Q: What surface of the target does the binder cover?

A: A mostly helical face, with adjoining loops, of a CheY-like chemotaxis protein from Massilia. The binder is a 64-residue minibinder with two helices. All structures and binding effects here are computed, and only experiments could confirm them.

Q: These are the starting sequences.

Target: MTKTDNAAKKVILVVEDLPFDAEFTLQALEKFEGSVDVDVARDGWDALVLMKQRHFDLILMDLKMPRMDGFETMILMRGYQLQYDVPLIILTNSDLHTDRERARQLGAVDYVHKSGDLARFRSALQATVEKHMRI

Binder: QDLAKVLSELFEEFEQIYKDYKKQMEEKIAEGKFNKSILKGFFLFLEGYYAFLIFLEELLEKLQ

Co-folded model of the target and the binder:
Amino acid sequence: MTKTDNAAKKVILVVEDLPFDAEFTLQALEKFEGSVDVDVARDGWDALVLMKQRHFDLILMDLKMPRMDGFETMILMRGYQLQYDVPLIILTNSDLHTDRERARQLGAVDYVHKSGDLARFRSALQATVEKHMRI
Amino acid sequence: QDLAKVLSELFEEFEQIYKDYKKQMEEKIAEGKFNKSILKGFFLFLEGYYAFLIFLEELLEKLQ
């Protein structure tokens, strides 16, 4: 009766080029502090470098980023077979159905709209994380 | 200096080719005509494009 159960912390990758958007995302993730570690990448290329080095339990990724955007990143993730079984959630300002459909075809499992008031974004992001990742 | 100018011009030309190809692929995806062969072709193109861009950026930085 002295066995100690250790649950490894979950690790979320946030891929976001704009510092303010990244900060809003990190603030929403504070709800899971103690259970989750968060890594941040500033574009798709940096995200791919991190993905080749370690496993993530959830990926939150913007579609529009300089140098390498979210669509290109998903294509390269798929071709390299990186993070094969990991839920990928798109963070987007886009209201375009075609953007969401393209992301779904490339492997995204859910979407969180970034526009609107901060409280709505926080609640939607938190609910989506809980939906796709057991904490 | 002359090498850096030539490389910068090559970078711009390669970027234009990339933009044209990306537009064509995005149109196919938007139309729902997405298949494994098209994805593989786009993957190979992106891999080559970004590998070259990273190499070129590093070379230009060293020439600076």
């Amino acid at each position: 009766m002295t066995k100690t159960d250790n649950a490894a912390k979950k690790v979320i990758l946030v891929v976001e080029d704009l510092p303010f958007d990244a900060e809003f995302t990190l603030q929403a993730l504070e709800k899971f502090e103690g259970s989750v570690d968060v890594d941040v990448a500033r574009d798709g290329w940096d995200a791919l470098v991190l993905m080749k080095q370690r496993h993530f339990d959830l990926i939150l990724m913007d579609l529009k980023m300089p140098r390498m955007d979210g669509f290109e990143t998903m294509i390269l993730m798929r071709g390299y077979q990186l993070q094969y079984d990991v839920p990928l959630i798109i963070l987007t300002n886009s209201d375009l159905h075609t953007d969401r459909e393209r992301a779904r075809q490339l492997g995204a499992v859910d979407y969180v709209h970034k526009s609107g008031d901060l409280a709505r974004f926080r609640s939607a992001l938190q609910a989506t994380v809980e939906k796709h990742m057991r904490i | 200096q002359d090498l850096a100018k030539v490389l910068s011009e090559l970078f711009e030309e390669f970027e234009q080719i990339y933009k044209d190809y990306k537009k064509q692929m995005e149109e196919k995806i938007a139309e729902g005509k997405f298949n494994k062969s098209i994805l593989k072709g786009f993957f190979l193109f992106l891999e080559g494009y970004y590998a070259f861009l990273i190499f070129l950026e590093e070379l230009l930085e060293k020439l600076q």

Each design alters the incumbent, the best binder so far, and is compared with it. How does predicted binding shift with Glu26→Asn and Leu44→Glu?

A: It shifts upward, and both changes carry forward. In the first helix, Glu26 lies near the target's like-charged Asp69, whereas neutral Asn26 just grazes target Arg102. Position 44, in the second helix, has no steady contact either way. Relief of repulsion is plausible, though neither change is tested alone.

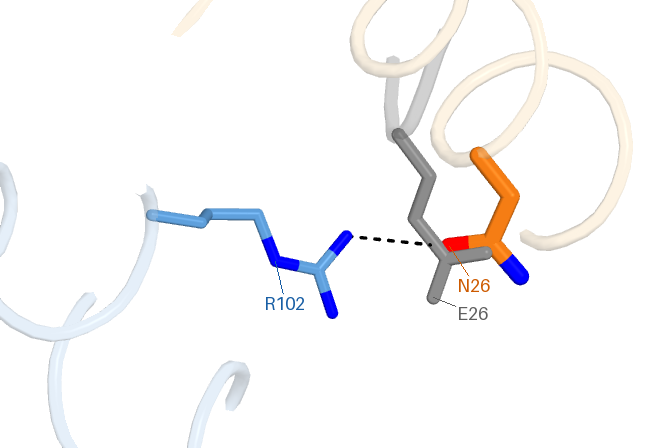
Glu26→Asn near target Arg102, with the old side chain gray, the new one orange and target residues blue. Only one of the repeated predictions is pictured each time, with dashes for its possible hydrogen bonds; the description keeps to bonds found in a majority of the models.

Q: Does binding get better or worse with Phe34→Tyr and Lys36→Tyr?

A: Worse, by prediction. Phe34, in the binder's loop, rests on target Leu106, while Lys36 has no steady partner. The variant cannot be placed reliably, so the cause is unclear.

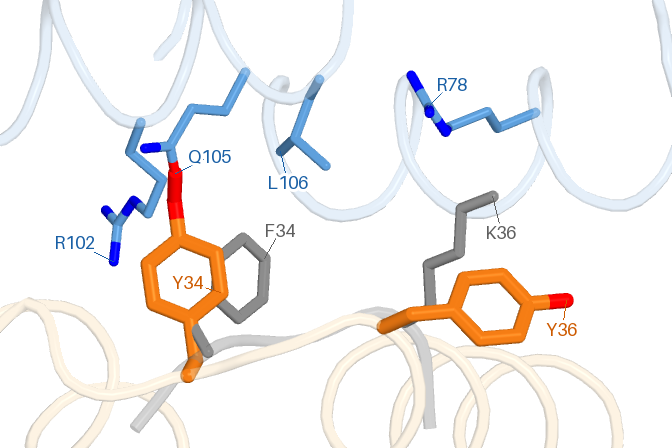
Phe34→Tyr and Lys36→Tyr with target Arg78, Arg102, Gln105 and Leu106.

Q: Any binding penalty from Phe42→Glu?

A: Yes, a large predicted one. Phe42, in the second helix, lies against target Ile75. No dependable pose emerges with glutamate, probably because a charge is costly beside that hydrocarbon side chain.

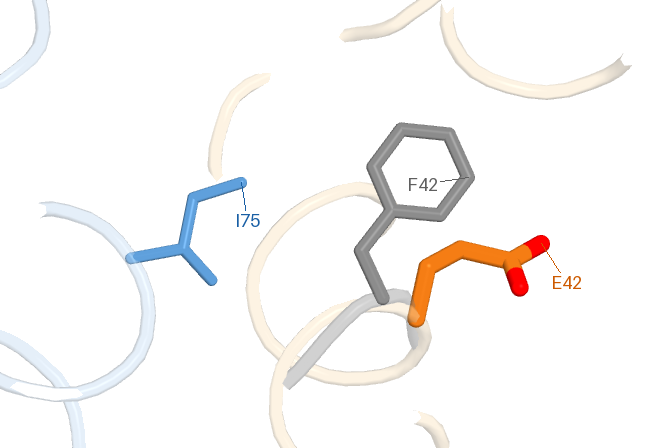
Phe42→Glu beside target Ile75, with the variant laid onto the earlier pose.

Q: Ile29→Val with Tyr50→Trp: keep or toss?

A: Toss; modelled binding worsens. Ile29 leans on target Arg102. Tyr50 nestles against the target's Trp45, Arg67 and Met68, hydrogen-bonding to Glu72 and the Arg67 backbone. Valine shortens the reach and tryptophan lacks the hydroxyl; either might matter, but the new pose is uncertain.

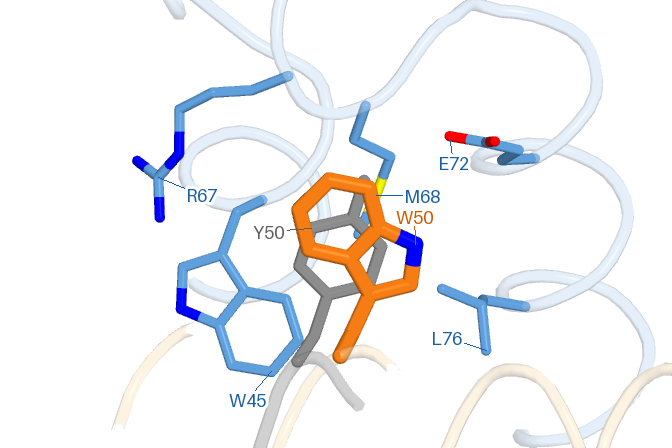
Tyr50→Trp among target Trp45, Arg67, Met68 and Glu72.

Q: Characterise the binding outcome of Glu47→Tyr.

A: Severely impaired, in the prediction. Glu47, midway along the second helix, touches and hydrogen-bonds to target Tyr80. Tyrosine yields no trustworthy complex, suggesting that a bulky neutral ring cannot replace this carboxylate.

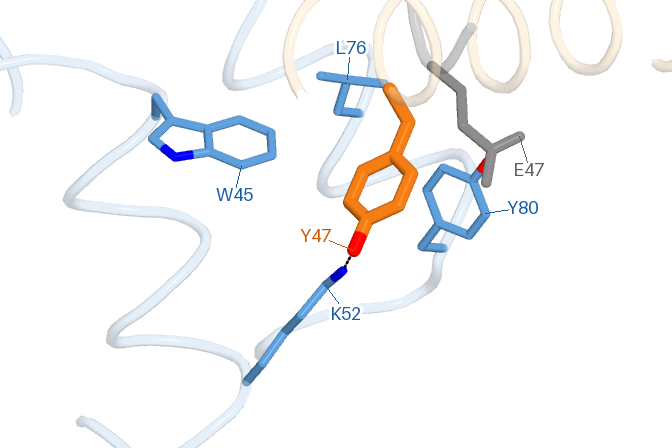
Glu47→Tyr with target Trp45, Lys52 and Tyr80.

Q: How does binding shift, if at all, with Ile54→Tyr?

A: Upward, as computed, so this becomes the incumbent. Late in the second helix, Ile54 touches target Trp45. Tyr54 keeps that contact and reaches target Arg67 too, its broad ring presumably suiting both flat-ended side chains.

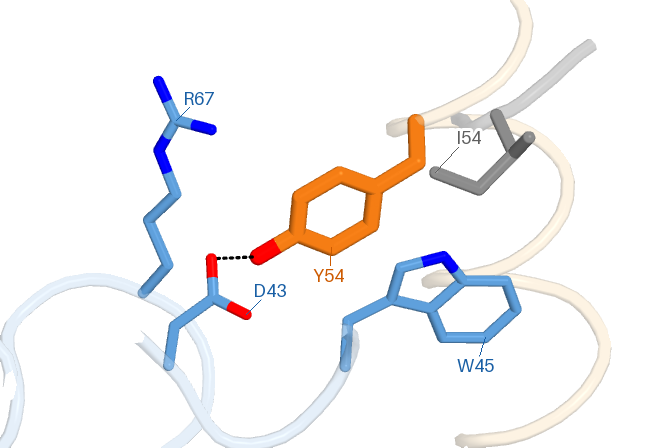
Ile54→Tyr beside target Trp45 and Arg67.

Q: Better or worse with Phe34→Gln and Leu39→Gln?

A: Much worse is the expectation. Between them, the binder's Phe34 and Leu39 cover target Ile75, Arg78, Arg102, Gln105 and Leu106. The variant has no convincing placement; two polar amides probably cover these partly greasy surfaces poorly.

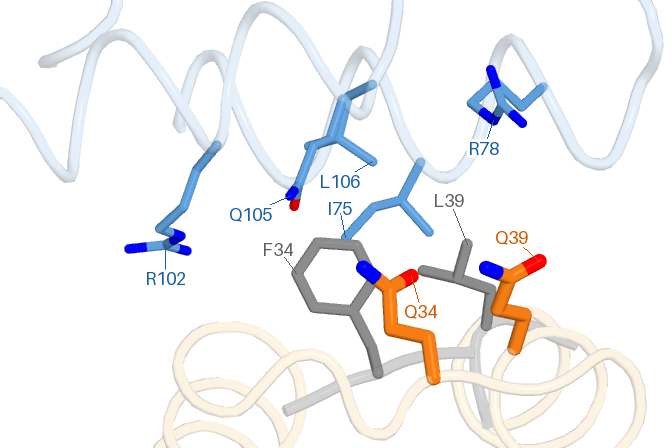
Phe34→Gln and Leu39→Gln with target Ile75, Arg78, Arg102, Gln105 and Leu106.

Q: Is there a penalty for Ile29→Tyr?

A: Yes, a predicted penalty. Here Ile29, near the first helix's end, contacts target Phe71 and Ile75, and its backbone hydrogen-bonds to Arg102. Tyr29 instead lies on Arg102 and hydrogen-bonds to the backbone of target Thr98 and Arg102. The binder's Asn26 gains a hydrogen bond, but its Met25 and Phe34 lose contacts. The new bonds apparently cannot repay the lost packing.

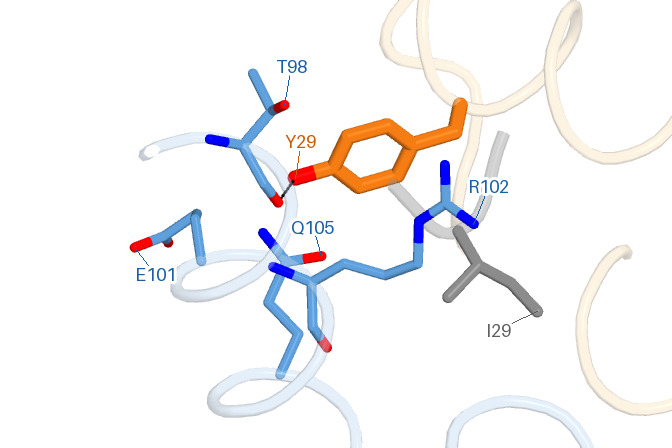
Ile29→Tyr near target Thr98 and Arg102, with the old binder laid onto the new pose.

Q: Keep or toss Glu31→Arg with Glu57→Arg?

A: Toss; computed binding weakens. Glu31's backbone hydrogen-bonds to target Arg102, and Glu57 forms a salt bridge with target Arg67. Neither new arginine finds a steady partner, and the binder's Tyr54 slips off Arg67. Positive charges probably sit badly near the target's arginines.

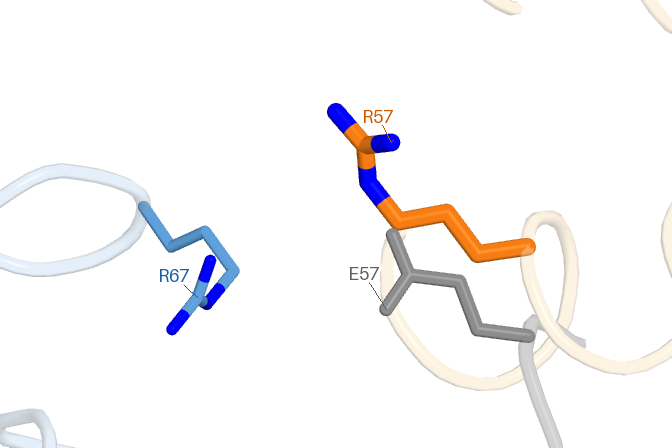
Glu57→Arg near target Arg67.

Q: What is the binding outcome of Phe43→Ala?

A: Improved predicted binding, and a new incumbent. Ala43, in the second helix, touches the same target residues as the ring: Leu76, Gly79 and Tyr80. The binder's Met25 moves from target Glu72 to Ile75, its Ile29 gains Leu106 and its Glu44 gains Tyr80, although Phe42 loses Ile75. A small side chain may let the helix settle better over the glycine.

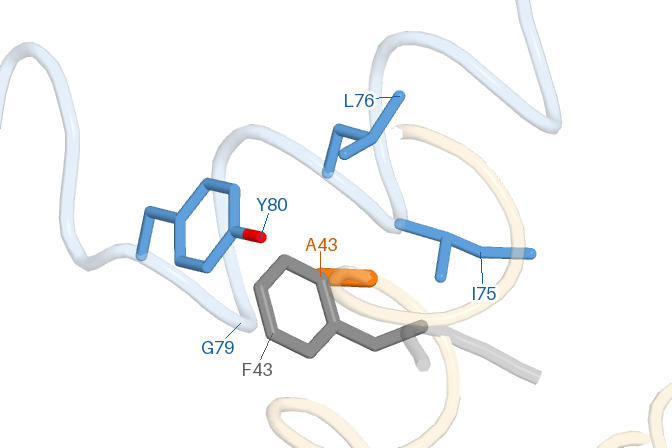
Phe43→Ala facing target Leu76, Gly79 and Tyr80.

Q: Which way does binding shift with Phe34→Leu and Ala43→Glu?

A: Sharply downward in the prediction, with no reliable pose. Phe34 by now only brushes target Arg78 and Gln105, while Ala43 sits against target Leu76, Gly79 and Tyr80. Burying a charge there is the likelier problem, though the two changes are not separated.

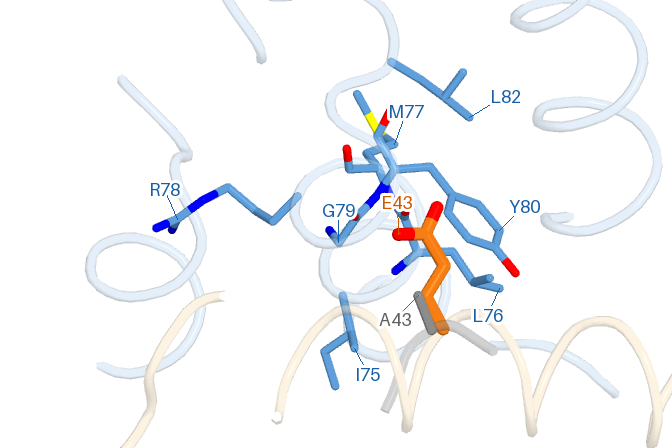
Ala43→Glu near target Leu76, Gly79 and Tyr80, with the variant laid onto the earlier pose.

Q: Is binding stronger or weaker with Lys22→Glu and Leu46→Arg?

A: Far weaker, as modelled. Lys22, in the first helix, pairs with target Glu72, and Leu46, in the second, rests on target Glu72, Ile75 and Leu76. The new arrangement is unresolved, but one change would put acid against acid and the other a charge on hydrophobic surface.

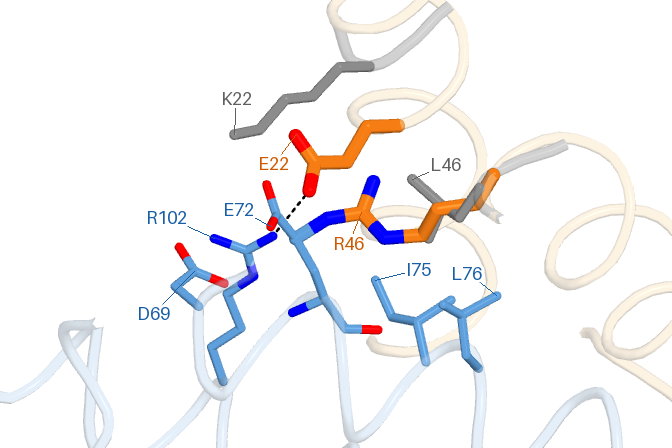
Lys22→Glu and Leu46→Arg with target Asp69, Glu72, Ile75 and Leu76.

Q: Any penalty from Leu39→Tyr and Ala43→Trp?

A: A heavy one is predicted. Leu39 lies along target Arg78, and Ala43 fits against target Gly79 and its neighbours. No credible pose results. Two large rings may crowd the target helix, though the earlier phenylalanine shows that position 43 can hold a ring.

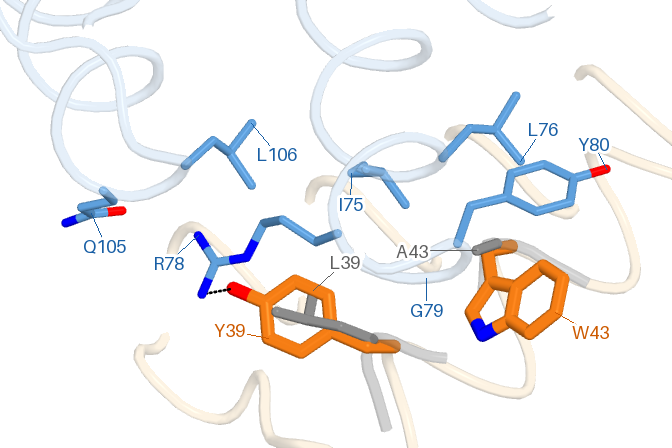
Leu39→Tyr and Ala43→Trp with target Leu76, Arg78, Gly79 and Tyr80.

Q: Glu47→Ala with Tyr50→Ile: keep or toss?

A: Toss; expected binding falls steeply, and placement becomes uncertain. In the incumbent, Glu47 has a salt bridge to target Lys52 as well as its bond to Tyr80, and Tyr50 bonds to target Glu72 and the Arg67 backbone. Neither replacement side chain can hydrogen-bond, which probably explains the joint loss.

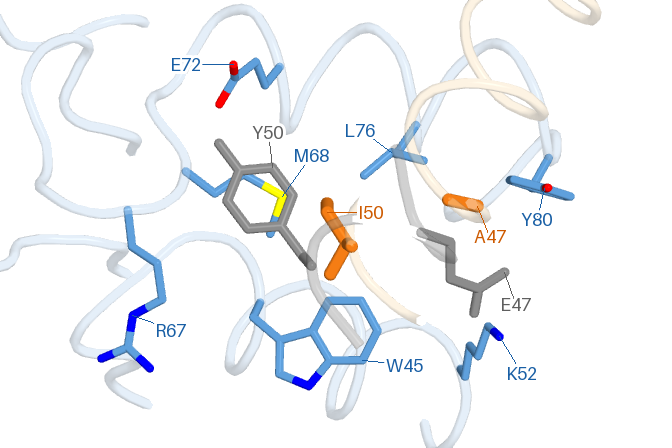
Glu47→Ala and Tyr50→Ile with target Trp45, Lys52, Arg67, Glu72 and Tyr80.

Q: Characterise binding with Leu46→His and Ala51→Leu.

A: Greatly impaired, by computation. Leu46 covers target Ile75 and Leu76, and Ala51 abuts target Trp45. Histidine adds polarity and leucine adds bulk; without a firm pose, either could be responsible.

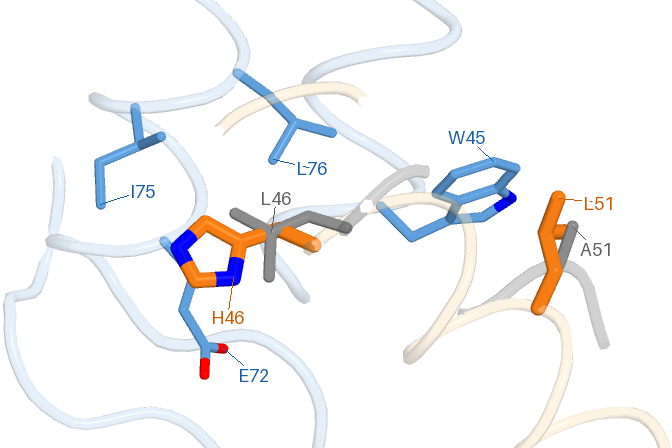
Leu46→His and Ala51→Leu with target Trp45, Glu72, Ile75 and Leu76.

Q: How does binding shift with Ala30→Asp and Lys36→Gln?

A: Predicted binding rises, and both join the incumbent. Ala30, late in the first helix, has no steady contact, whereas Asp30 forms a salt bridge with target Arg102. Lys36, early in the second, only skims target Gln81; Gln36 rests on it and hydrogen-bonds to the backbone of target Arg78 and Gly79. The binder's Lys22 also gains a salt bridge to target Asp69. Both new side chains may contribute.

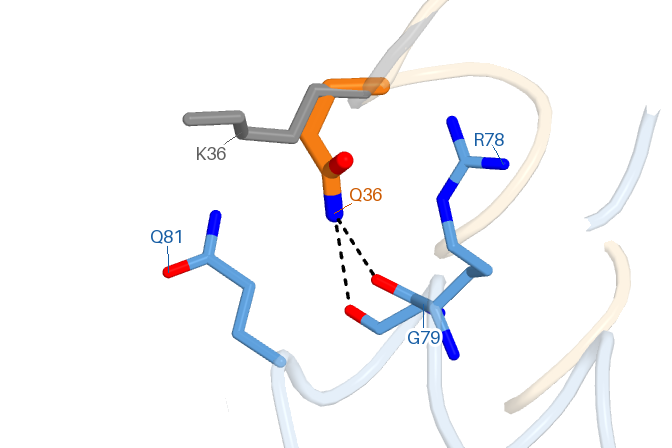
Lys36→Gln beside target Arg78, Gly79 and Gln81.

Q: Better or worse with Asp30→Phe?

A: Worse, in the model, so aspartate stays. Phe30 touches target Thr98 but gives up the salt bridge to Arg102, and the binder's Asn26 loses its contact with that arginine. Charge pairing seems more valuable here than a ring.

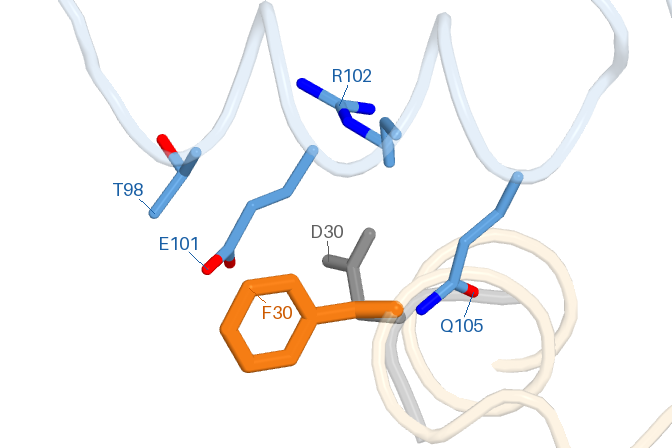
Asp30→Phe near target Thr98 and Arg102.

Q: Which design is best overall?

A: The one carrying Glu26→Asn, Ala30→Asp, Lys36→Gln, Phe43→Ala, Leu44→Glu and Ile54→Tyr. Its modelled interface is confident, and it is predicted to bind far better than the start.

Its sequence: QDLAKVLSELFEEFEQIYKDYKKQMNEKIDEGKFNQSILKGFAEFLEGYYAFLYFLEELLEKLQ

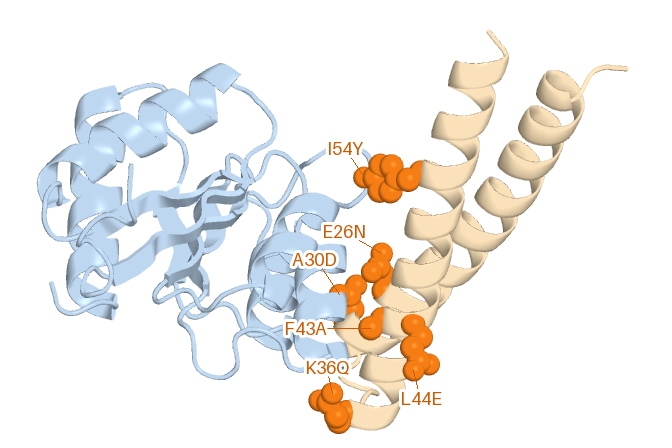
The whole final complex, with the target pale blue, the binder pale orange and side chains differing from the start as orange spheres.

Q: What does this target want from a binder?

A: The predictions favor nonpolar side chains at binder positions 29, 39, 42 and 46, around target Ile75, Leu76 and Arg78, with phenylalanine kept at 34 and a small alanine at 43 over target Gly79. Tyrosines at 50 and 54 suit target Trp45 and Arg67.

Around these, they favor matched polar partners: binder Lys22 for target Asp69 and Glu72, Asp30 for Arg102, Glu47 for Lys52 and Tyr80, Glu57 for Arg67, and Gln36 for the backbone at Arg78 and Gly79. They disfavor charges on the hydrophobic patch, like charges facing each other, and aromatic replacements at 29, 30 and 47. Preferences drawn only from paired changes remain less certain.